The target is a bacterial SpoVT-AbrB domain-containing protein.

Target sequence: MELINRTHQRSRKGESTVSVTIKGVITISKVAALTLGLKSGDEVAFYQDEKASADWYLKKEKGVKLRQNSAGGMLCNCASVARSLLKSIDKSEKANMMLATEPIEGGFYAIITRAAK

Starting minibinder sequence: HRFRSFEEVRRYLFRRFRRVYRSFERRGDESEEAIQRLRRAAREFLREYRRGRREFGEPASEDEEYFLLRLHFRVLQAESIEEIYEAIMRLEQ

A model of the two together, with the target as the first chain:
């Protein structure tokens, strides 16, 4: 039997997420921002697969400028992206989605839309 | 491993991946840990598949590269070991 004291361990199991609202607010959780190495002033771009409209990706490149929010995550405003994403997954006001923590080819991080809340 | 052709790499990758899947399937393991382990195996499969194509001078076509990217996305979206398995096995067709 091997035991480890977890009482003071900081959780690394906070979720890596992206959320969007119909008003154009896009929020990247603290875990996601740390994992992707995003800082205030960095820029990201959002990609949609034209042949599979619910397939969305985030990439660290010139695009929408990020700022840090009070929770330690990243925030940006882009109504066109937020609304297109919501429409593609049949949501009207908002969605909270997991963000992949490792990129696929080309530096794209998948936004996991299947289980959007 | 030293392979003589991409087809040998391909067969090895499918055999290895199938073995990992069956280890969870036999136990009825539907835990998040099993899902994450199989997801990791699937991602490694896709990386090694591309590497094998490059190493043997058989680069994937643009259509196949697109197909591989979509499979990778499906692997990341999957919520069960069955979904991950089915995604990878589409490449065997």
């Amino acid at each position: 039997m091997e035991l480890i004291n977890r009482t003071h361990q900081r959780s690394r199991k906070g979720e890596s997420t992206v959320s969007v609202t119909i008003k154009g607010v896009i929020t990247i959780s603290k875990v996601a921002a740390l994992t992707l190495g995003l800082k205030s002033g960095d820029e990201v771009a959002f990609y949609q697969d034209e042949k599979a409209s619910a397939d969305w990706y985030l990439k660290k490149e010139k695009g929408v400028k990020l700022r840090q929010n009070s929770a330690g995550g990243m925030l940006c405003n882009c109504a066109s992206v937020a609304r297109s994403l919501l429409k593609s997954i049949d949501k009207s006001e908002k969605a909270n989605m997991m963000l992949a923590t490792e990129p696929i080819e080309g530096g794209f991080y998948a936004i996991i839309t299947r289980a959007a809340k | 491993h030293r392979f003589r052709s991409f087809e040998e790499v391909r067969r090895y990758l499918f055999r290895r991946f199938r073995r990992v899947y069956r280890s969870f399937e036999r136990r009825g393991d539907e835990s998040e840990e099993a899902i994450q382990r199989l997801r990791r195996a699937a991602r490694e499969f896709l990386r090694e598949y591309r590497r094998g194509r490059r190493e043997f001078g058989e680069p994937a076509s643009e259509d196949e590269e697109y197909f591989l990217l979509r499979l990778h996305f499906r692997v990341l979206q999957a919520e069960s070991i069955e979904e991950i398995y089915e995604a990878i096995m589409r490449l065997e067709q």

All structures and outcomes described here are computed predictions, and none comes from a binding measurement.

## Candidate 1: position 69

Changing leucine 69 to valine in the binder's third helix is predicted to impair binding. Neither the starting design nor this candidate has a reliably modelled position on the target, so contacts cannot explain the difference. The starting design remains the running best.

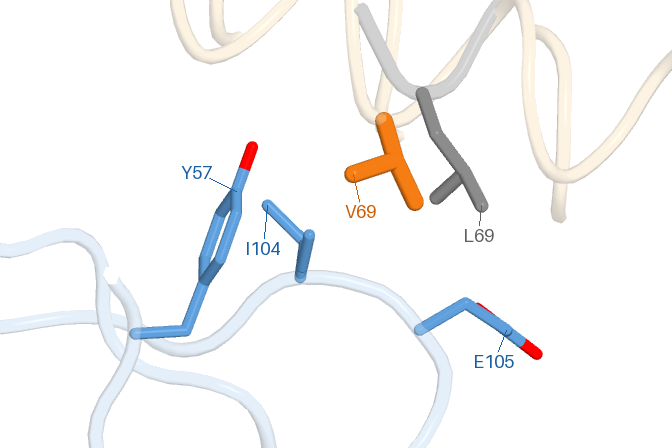
Leucine 69 to valine near target Tyr57, Ile104 and Glu105, with the old side chain gray, the new one orange and target residues blue. In every panel, a dashed line is a polar contact in that particular model; only those that persist from model to model count as bonds in the text.

## Candidate 2: positions 58 and 76

With glutamate 58 to leucine in a binder loop and leucine 76 to glutamate in helix 3, the modelled interface improves. A credible pose appears, in which Glu76 rests against target Ala100 and Ala110, while Leu58 makes no consistent contact. Neither replacement is tested alone, so the gain belongs to the pair. Both are carried into the new running best.

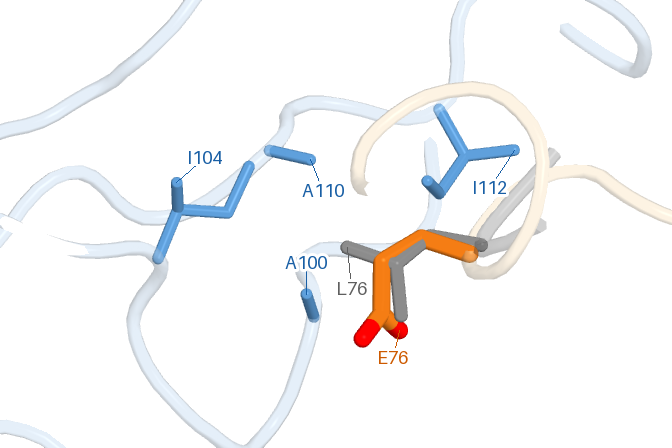
Leucine 76 to glutamate, with target Ala100, Ile104, Ala110 and Ile112.

## Candidate 3: positions 47 and 79

Arginine 47 to lysine in helix 2, together with glutamate 79 to arginine in a loop, is far inferior by the score. In the running best, binder Arg47 forms a salt bridge with target Glu102, and binder Glu79 lies against target Arg114 and pairs with its charge. The candidate cannot be placed with confidence. A positive charge facing Arg114 is a plausible cause, though the lysine may also contribute.

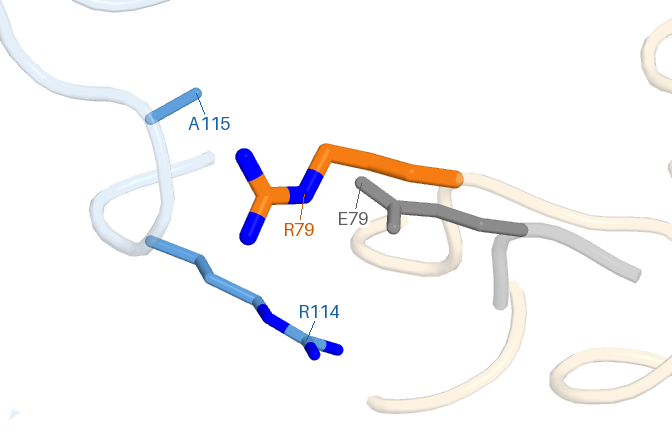
Glutamate 79 to arginine, with target Arg114 and Ala115.

## Candidate 4: position 78

Replacing alanine 78 with lysine, in the same binder loop, is predicted to impair binding severely. Ala78 only grazes target Arg114, yet the pose becomes unreliable once it is replaced. The long lysine may not fit here, and its charge would also sit close to the arginine's.

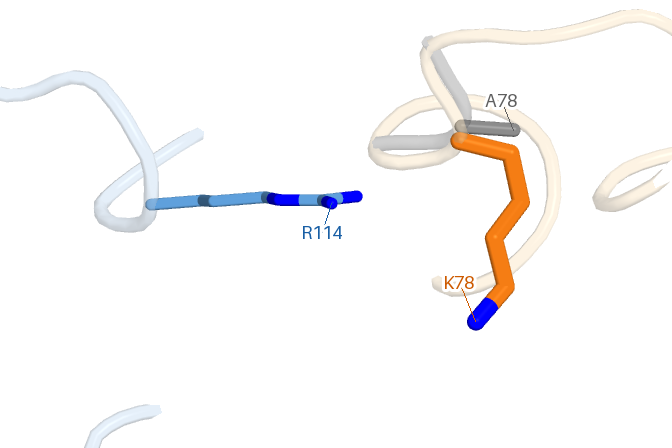
Alanine 78 to lysine, laid onto the earlier design's pose, with target Arg114.

## Candidate 5: positions 69 and 73

The helix 3 pair of leucine 69 to isoleucine and phenylalanine 73 to leucine makes the modelled interface deteriorate. Binder Leu69 had been lying against target Tyr57 and Ile104, and Phe73 against Asp55, Tyr57 and Ala110. No dependable pose remains, and the two effects cannot be separated. Isoleucine, like valine, branches next to the backbone, which may suit this helical site less well than leucine does.

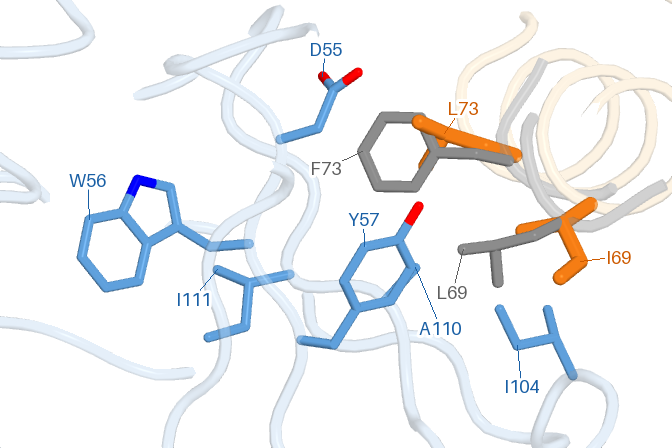
Leucine 69 to isoleucine and phenylalanine 73 to leucine, with target residues including Asp55, Tyr57, Ile104 and Ala110.

## Candidate 6: position 78

Alanine 78 to tyrosine gives a candidate that is far inferior by the score. The light contact of binder Ala78 with target Arg114 gives way to an uncertain pose. Tyrosine is neutral, so charge alone cannot account for both this result and that of lysine. Bulk is the likelier shared problem.

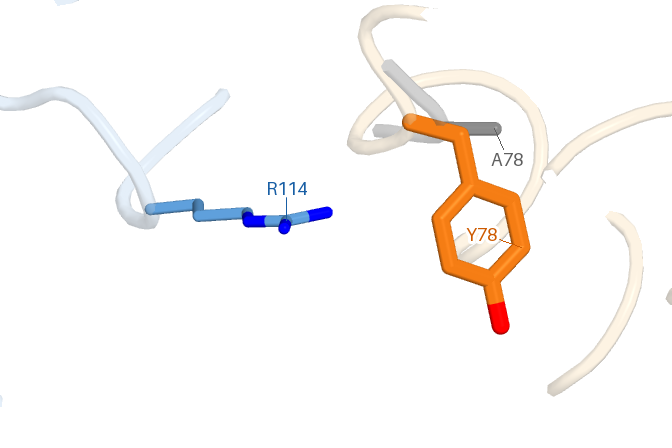
Alanine 78 to tyrosine, with target Arg114.

## Candidate 7: position 69

Changing leucine 69 to phenylalanine is predicted to improve binding. The binder's new ring keeps the leucine's contacts with target Tyr57 and Ile104 and also reaches Phe108. A larger, flat side chain probably covers this aromatic and aliphatic patch more fully, burying more nonpolar surface. Phe69 joins Leu58 and Glu76 in the running best.

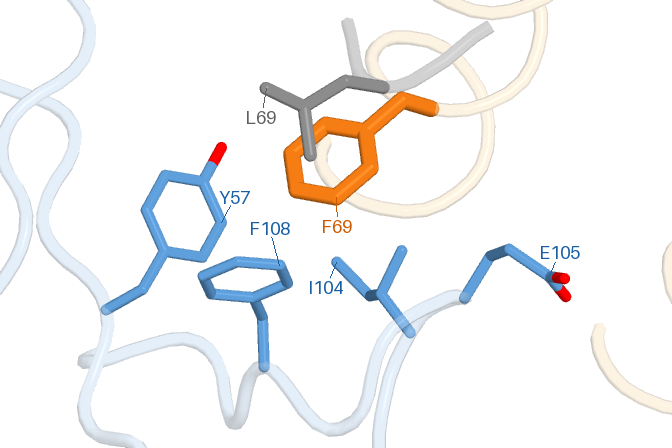
Leucine 69 to phenylalanine, with target Tyr57, Ile104, Glu105 and Phe108.

## Candidate 8: position 72

When histidine 72 is changed to leucine in helix 3, the modelled interface deteriorates sharply. Binder His72 sits against target Ile104, whereas the leucine version has no trustworthy pose. Leucine would seem a natural partner for isoleucine, so that contact does not explain the loss. The histidine's flat shape or its polarity may matter.

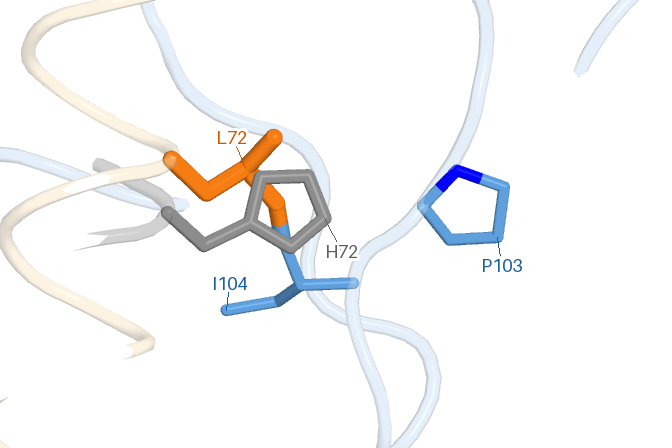
Histidine 72 to leucine, with target Pro103 and Ile104.

## Candidate 9: position 70

Arginine 70 to glutamine, also in helix 3, is inferior by the score. Binder Arg70 forms salt bridges with target Asp49 and Asp55, while the shorter, neutral glutamine merely brushes Asp49 and Ala52. Elsewhere, binder Gln77 gains a hydrogen bond to the backbone of target Arg114, but this apparently does not make up for the lost charge pairing.

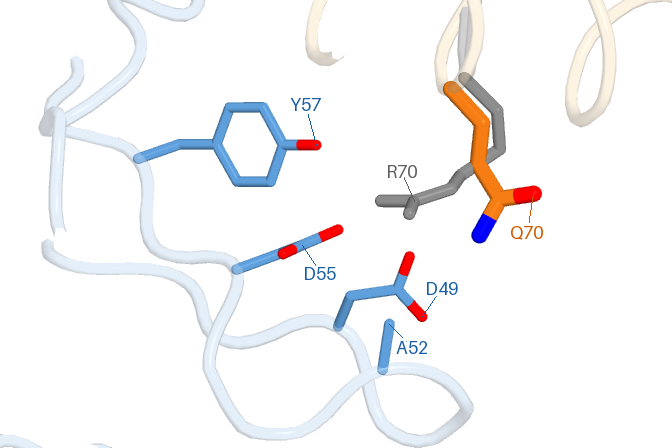
Arginine 70 to glutamine, with target Asp49, Ala52, Asp55 and Tyr57.

## Candidate 10: position 47

Replacing arginine 47 with methionine is predicted to impair binding. The binder's salt bridge to target Glu102 disappears, and methionine finds no lasting contact in its place. Methionine is long and flexible but uncharged, which suggests that the arginine's value lies in its positive tip.

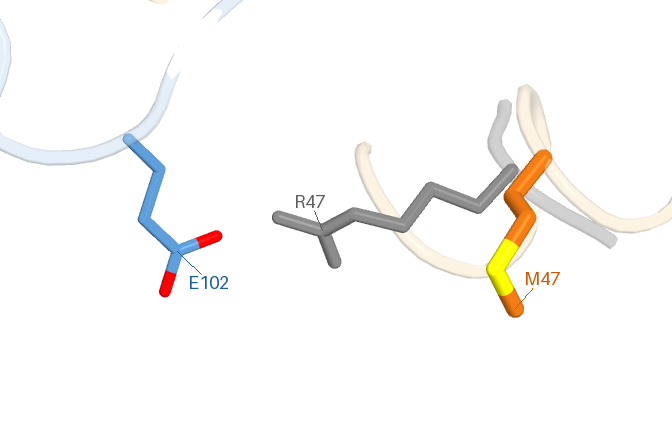
Arginine 47 to methionine, with target Glu102.

## Candidate 11: position 72

The modelled interface deteriorates with histidine 72 to asparagine. Binder Asn72 still lies against target Ile104, as the histidine does, so the contacts offer no clear explanation. The loss is smaller than with leucine. One reading is that asparagine preserves some of the histidine's planar, polar character but offers less surface.

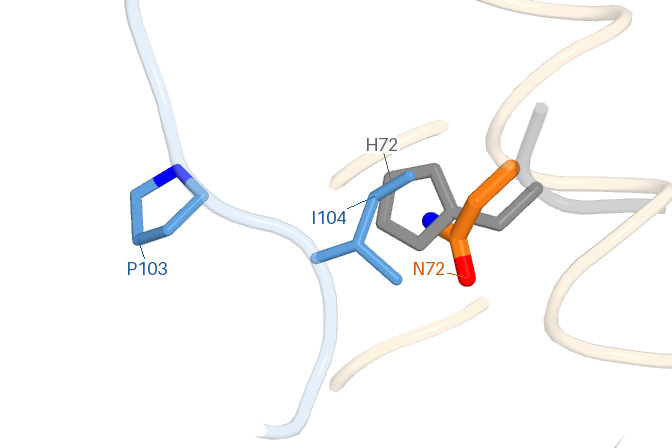
Histidine 72 to asparagine, with target Pro103 and Ile104.

## Candidate 12: position 78

Alanine 78 to glutamine is predicted to impair binding greatly. The faint contact with target Arg114 is again replaced by an unreliable pose. Lysine, tyrosine and glutamine differ in chemistry but are all larger than alanine, which points to limited room at this binder position, whether against the target or within the binder's own fold.

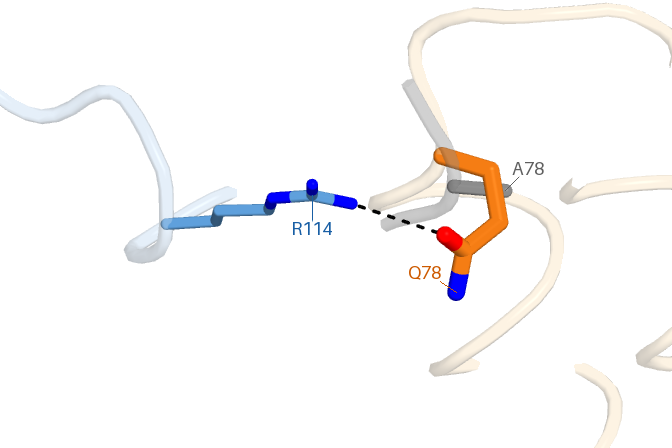
Alanine 78 to glutamine, with target Arg114.

## Candidate 13: position 43

With arginine 43 to leucine in helix 2, the candidate is far inferior by the score. Binder Arg43 lies against target Glu102, and the leucine version cannot be positioned reliably. Although Arg43 makes no salt bridge in the model, its reach and positive charge probably suit this acidic neighbour better than a shorter hydrocarbon does.

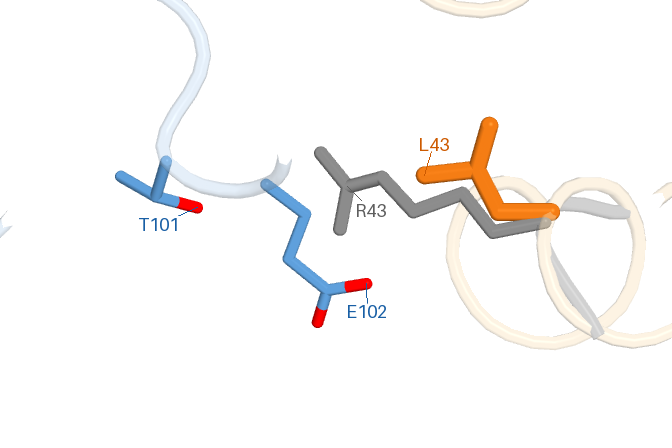
Arginine 43 to leucine, laid onto the earlier design's pose, with target Thr101 and Glu102.

## Candidate 14: positions 37 and 72

Combining arginine 37 to phenylalanine in helix 2 with histidine 72 to valine makes the modelled interface deteriorate sharply. Beforehand, binder Arg37 has no consistent target contact and His72 rests on target Ile104; afterwards the pose is uncertain. The other results at position 72 make valine a suspect, but an effect of Phe37 cannot be excluded.

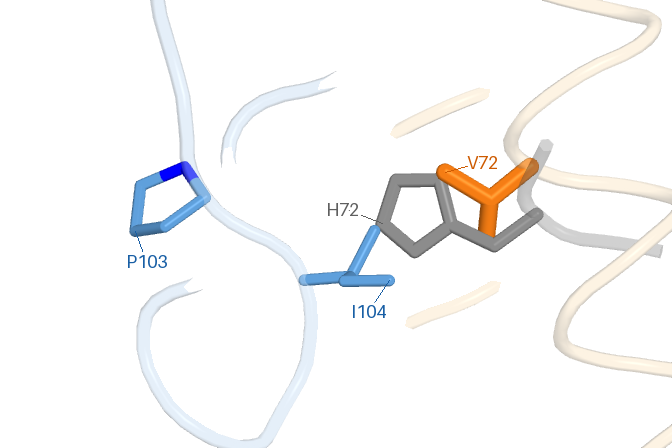
Histidine 72 to valine, with target Pro103 and Ile104.

## Candidate 15: position 70

Changing arginine 70 to asparagine is predicted to impair binding. The binder's salt bridges with target Asp49 and Asp55 dwindle to glancing contacts. As with glutamine here, binder Gln77 picks up a hydrogen bond to the target's Arg114 backbone without rescuing the result. Both amides lack arginine's charge and length, which these aspartates appear to favor.

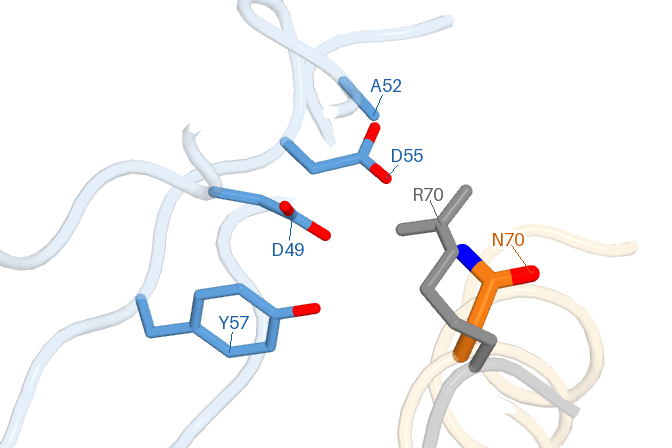
Arginine 70 to asparagine, with target Asp49, Ala52, Asp55 and Tyr57.

## Candidate 16: position 50

Arginine 50 to lysine, in helix 2, is inferior by the score. Binder Arg50 both lies against target Glu105 and forms a salt bridge with it, whereas lysine keeps only the salt bridge. Charge therefore seems to be just part of the contribution, with arginine's broad, flat end supplying useful packing.

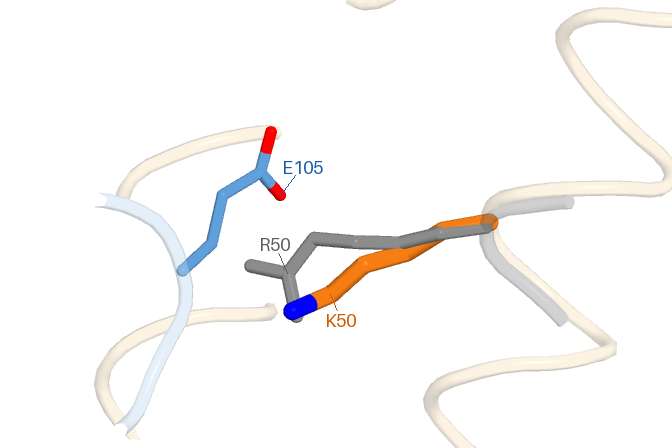
Arginine 50 to lysine, with target Glu105.

## Candidate 17: positions 69 and 70

The modelled interface deteriorates when phenylalanine 69 to leucine is paired with arginine 70 to glutamine. Binder Leu69 retains target Tyr57 and Ile104 but no longer reaches Phe108. Gln70 gives up the salt bridges to target Asp49 and Asp55 and only skims Asp49. Both losses agree with the single replacements in candidates 7 and 9.

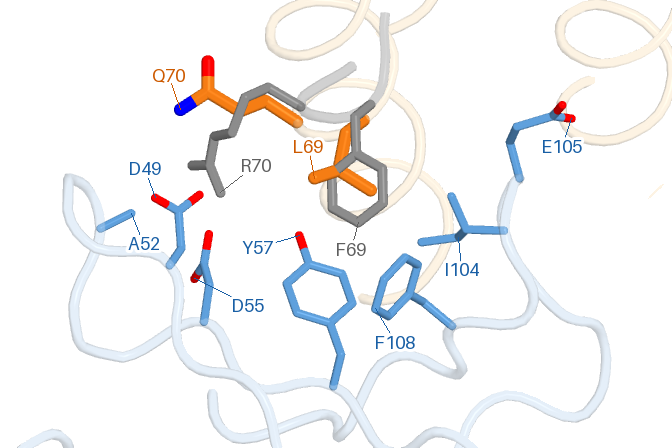
Phenylalanine 69 to leucine and arginine 70 to glutamine, with target residues including Asp49, Asp55, Tyr57, Ile104 and Phe108.

## Candidate 18: position 73

Replacing phenylalanine 73 with asparagine is predicted to improve binding greatly. Binder Phe73 lies against target Asp55, Tyr57, Ile104 and Ala110. The smaller Asn73 still rests on Tyr57 and now forms hydrogen bonds with both Asp55 and Tyr57. An amide can satisfy these polar groups, which neither phenylalanine nor the leucine of candidate 5 can do.

One helical turn away, binder Gln77 gains hydrogen bonds to the backbone of target Ile111 and Thr113, while losing one from its own backbone to Arg114. Removing the ring may let helix 3 settle more snugly. Asn73 is kept in the running best.

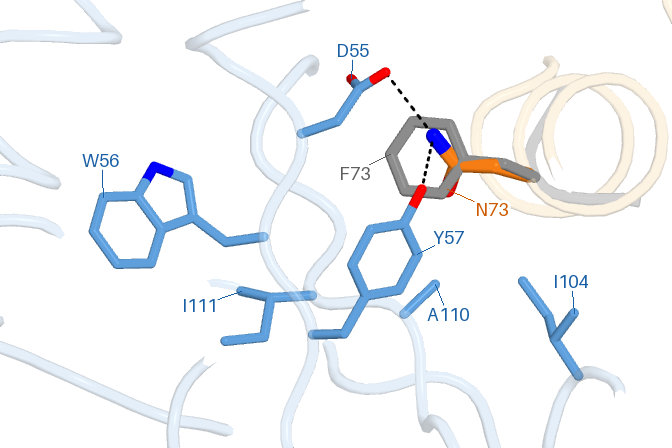
Phenylalanine 73 to asparagine, with target residues including Asp55, Tyr57, Ile104, Ala110 and Ile111.

## The final design

Candidate 18 is the best overall. It carries glutamate 58 to leucine, leucine 69 to phenylalanine, phenylalanine 73 to asparagine and leucine 76 to glutamate. It is far superior to the starting design by the score, and its interface is predicted with confidence.

Final sequence: HRFRSFEEVRRYLFRRFRRVYRSFERRGDESEEAIQRLRRAAREFLREYRRGRREFGLPASEDEEYFLFRLHNRVEQAESIEEIYEAIMRLEQ

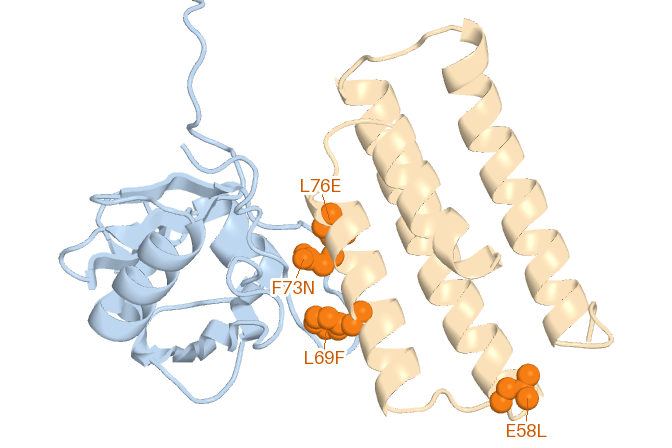
The whole final complex, with the target pale blue, the binder pale orange and side chains that differ from the start as orange spheres.

## What the predictions favor for this target

The site consists mostly of target loops, plus Tyr57 on a strand, and binder helix 3 supplies much of the contact. The predictions favor an aromatic ring at binder position 69, against target Tyr57, Ile104 and Phe108, and histidine at 72, against Ile104. At 73 they favor a small amide that hydrogen-bonds to target Asp55 and Tyr57.

Binder Glu76 rests on target Ala100 and Ala110, and binder Gln77 packs against Ile112 and hydrogen-bonds to the backbone of Ile111, Thr113 and Arg114. Binder Tyr66 hydrogen-bonds to target Asp49 and lies against it and Lys51. None of these binder residues is tested by a single replacement.

Around this centre, the predictions favor complementary charges. Binder arginines at 43 and 47 face target Glu102, and another at 50 faces Glu105, while binder Glu79 and Glu83 pair with target Arg114. Arginine is also preferred to neutral amides at binder position 70, although its salt bridges are not among the final model's contacts.

The changes to avoid, by these predictions, are enlarging binder Ala78, replacing His72, putting a smaller aliphatic residue at 69, and removing the charge at 43, 47 or 70. Even lysine falls short of arginine at 50, and a positive charge at 79 is suspect, though it is tried only alongside another replacement.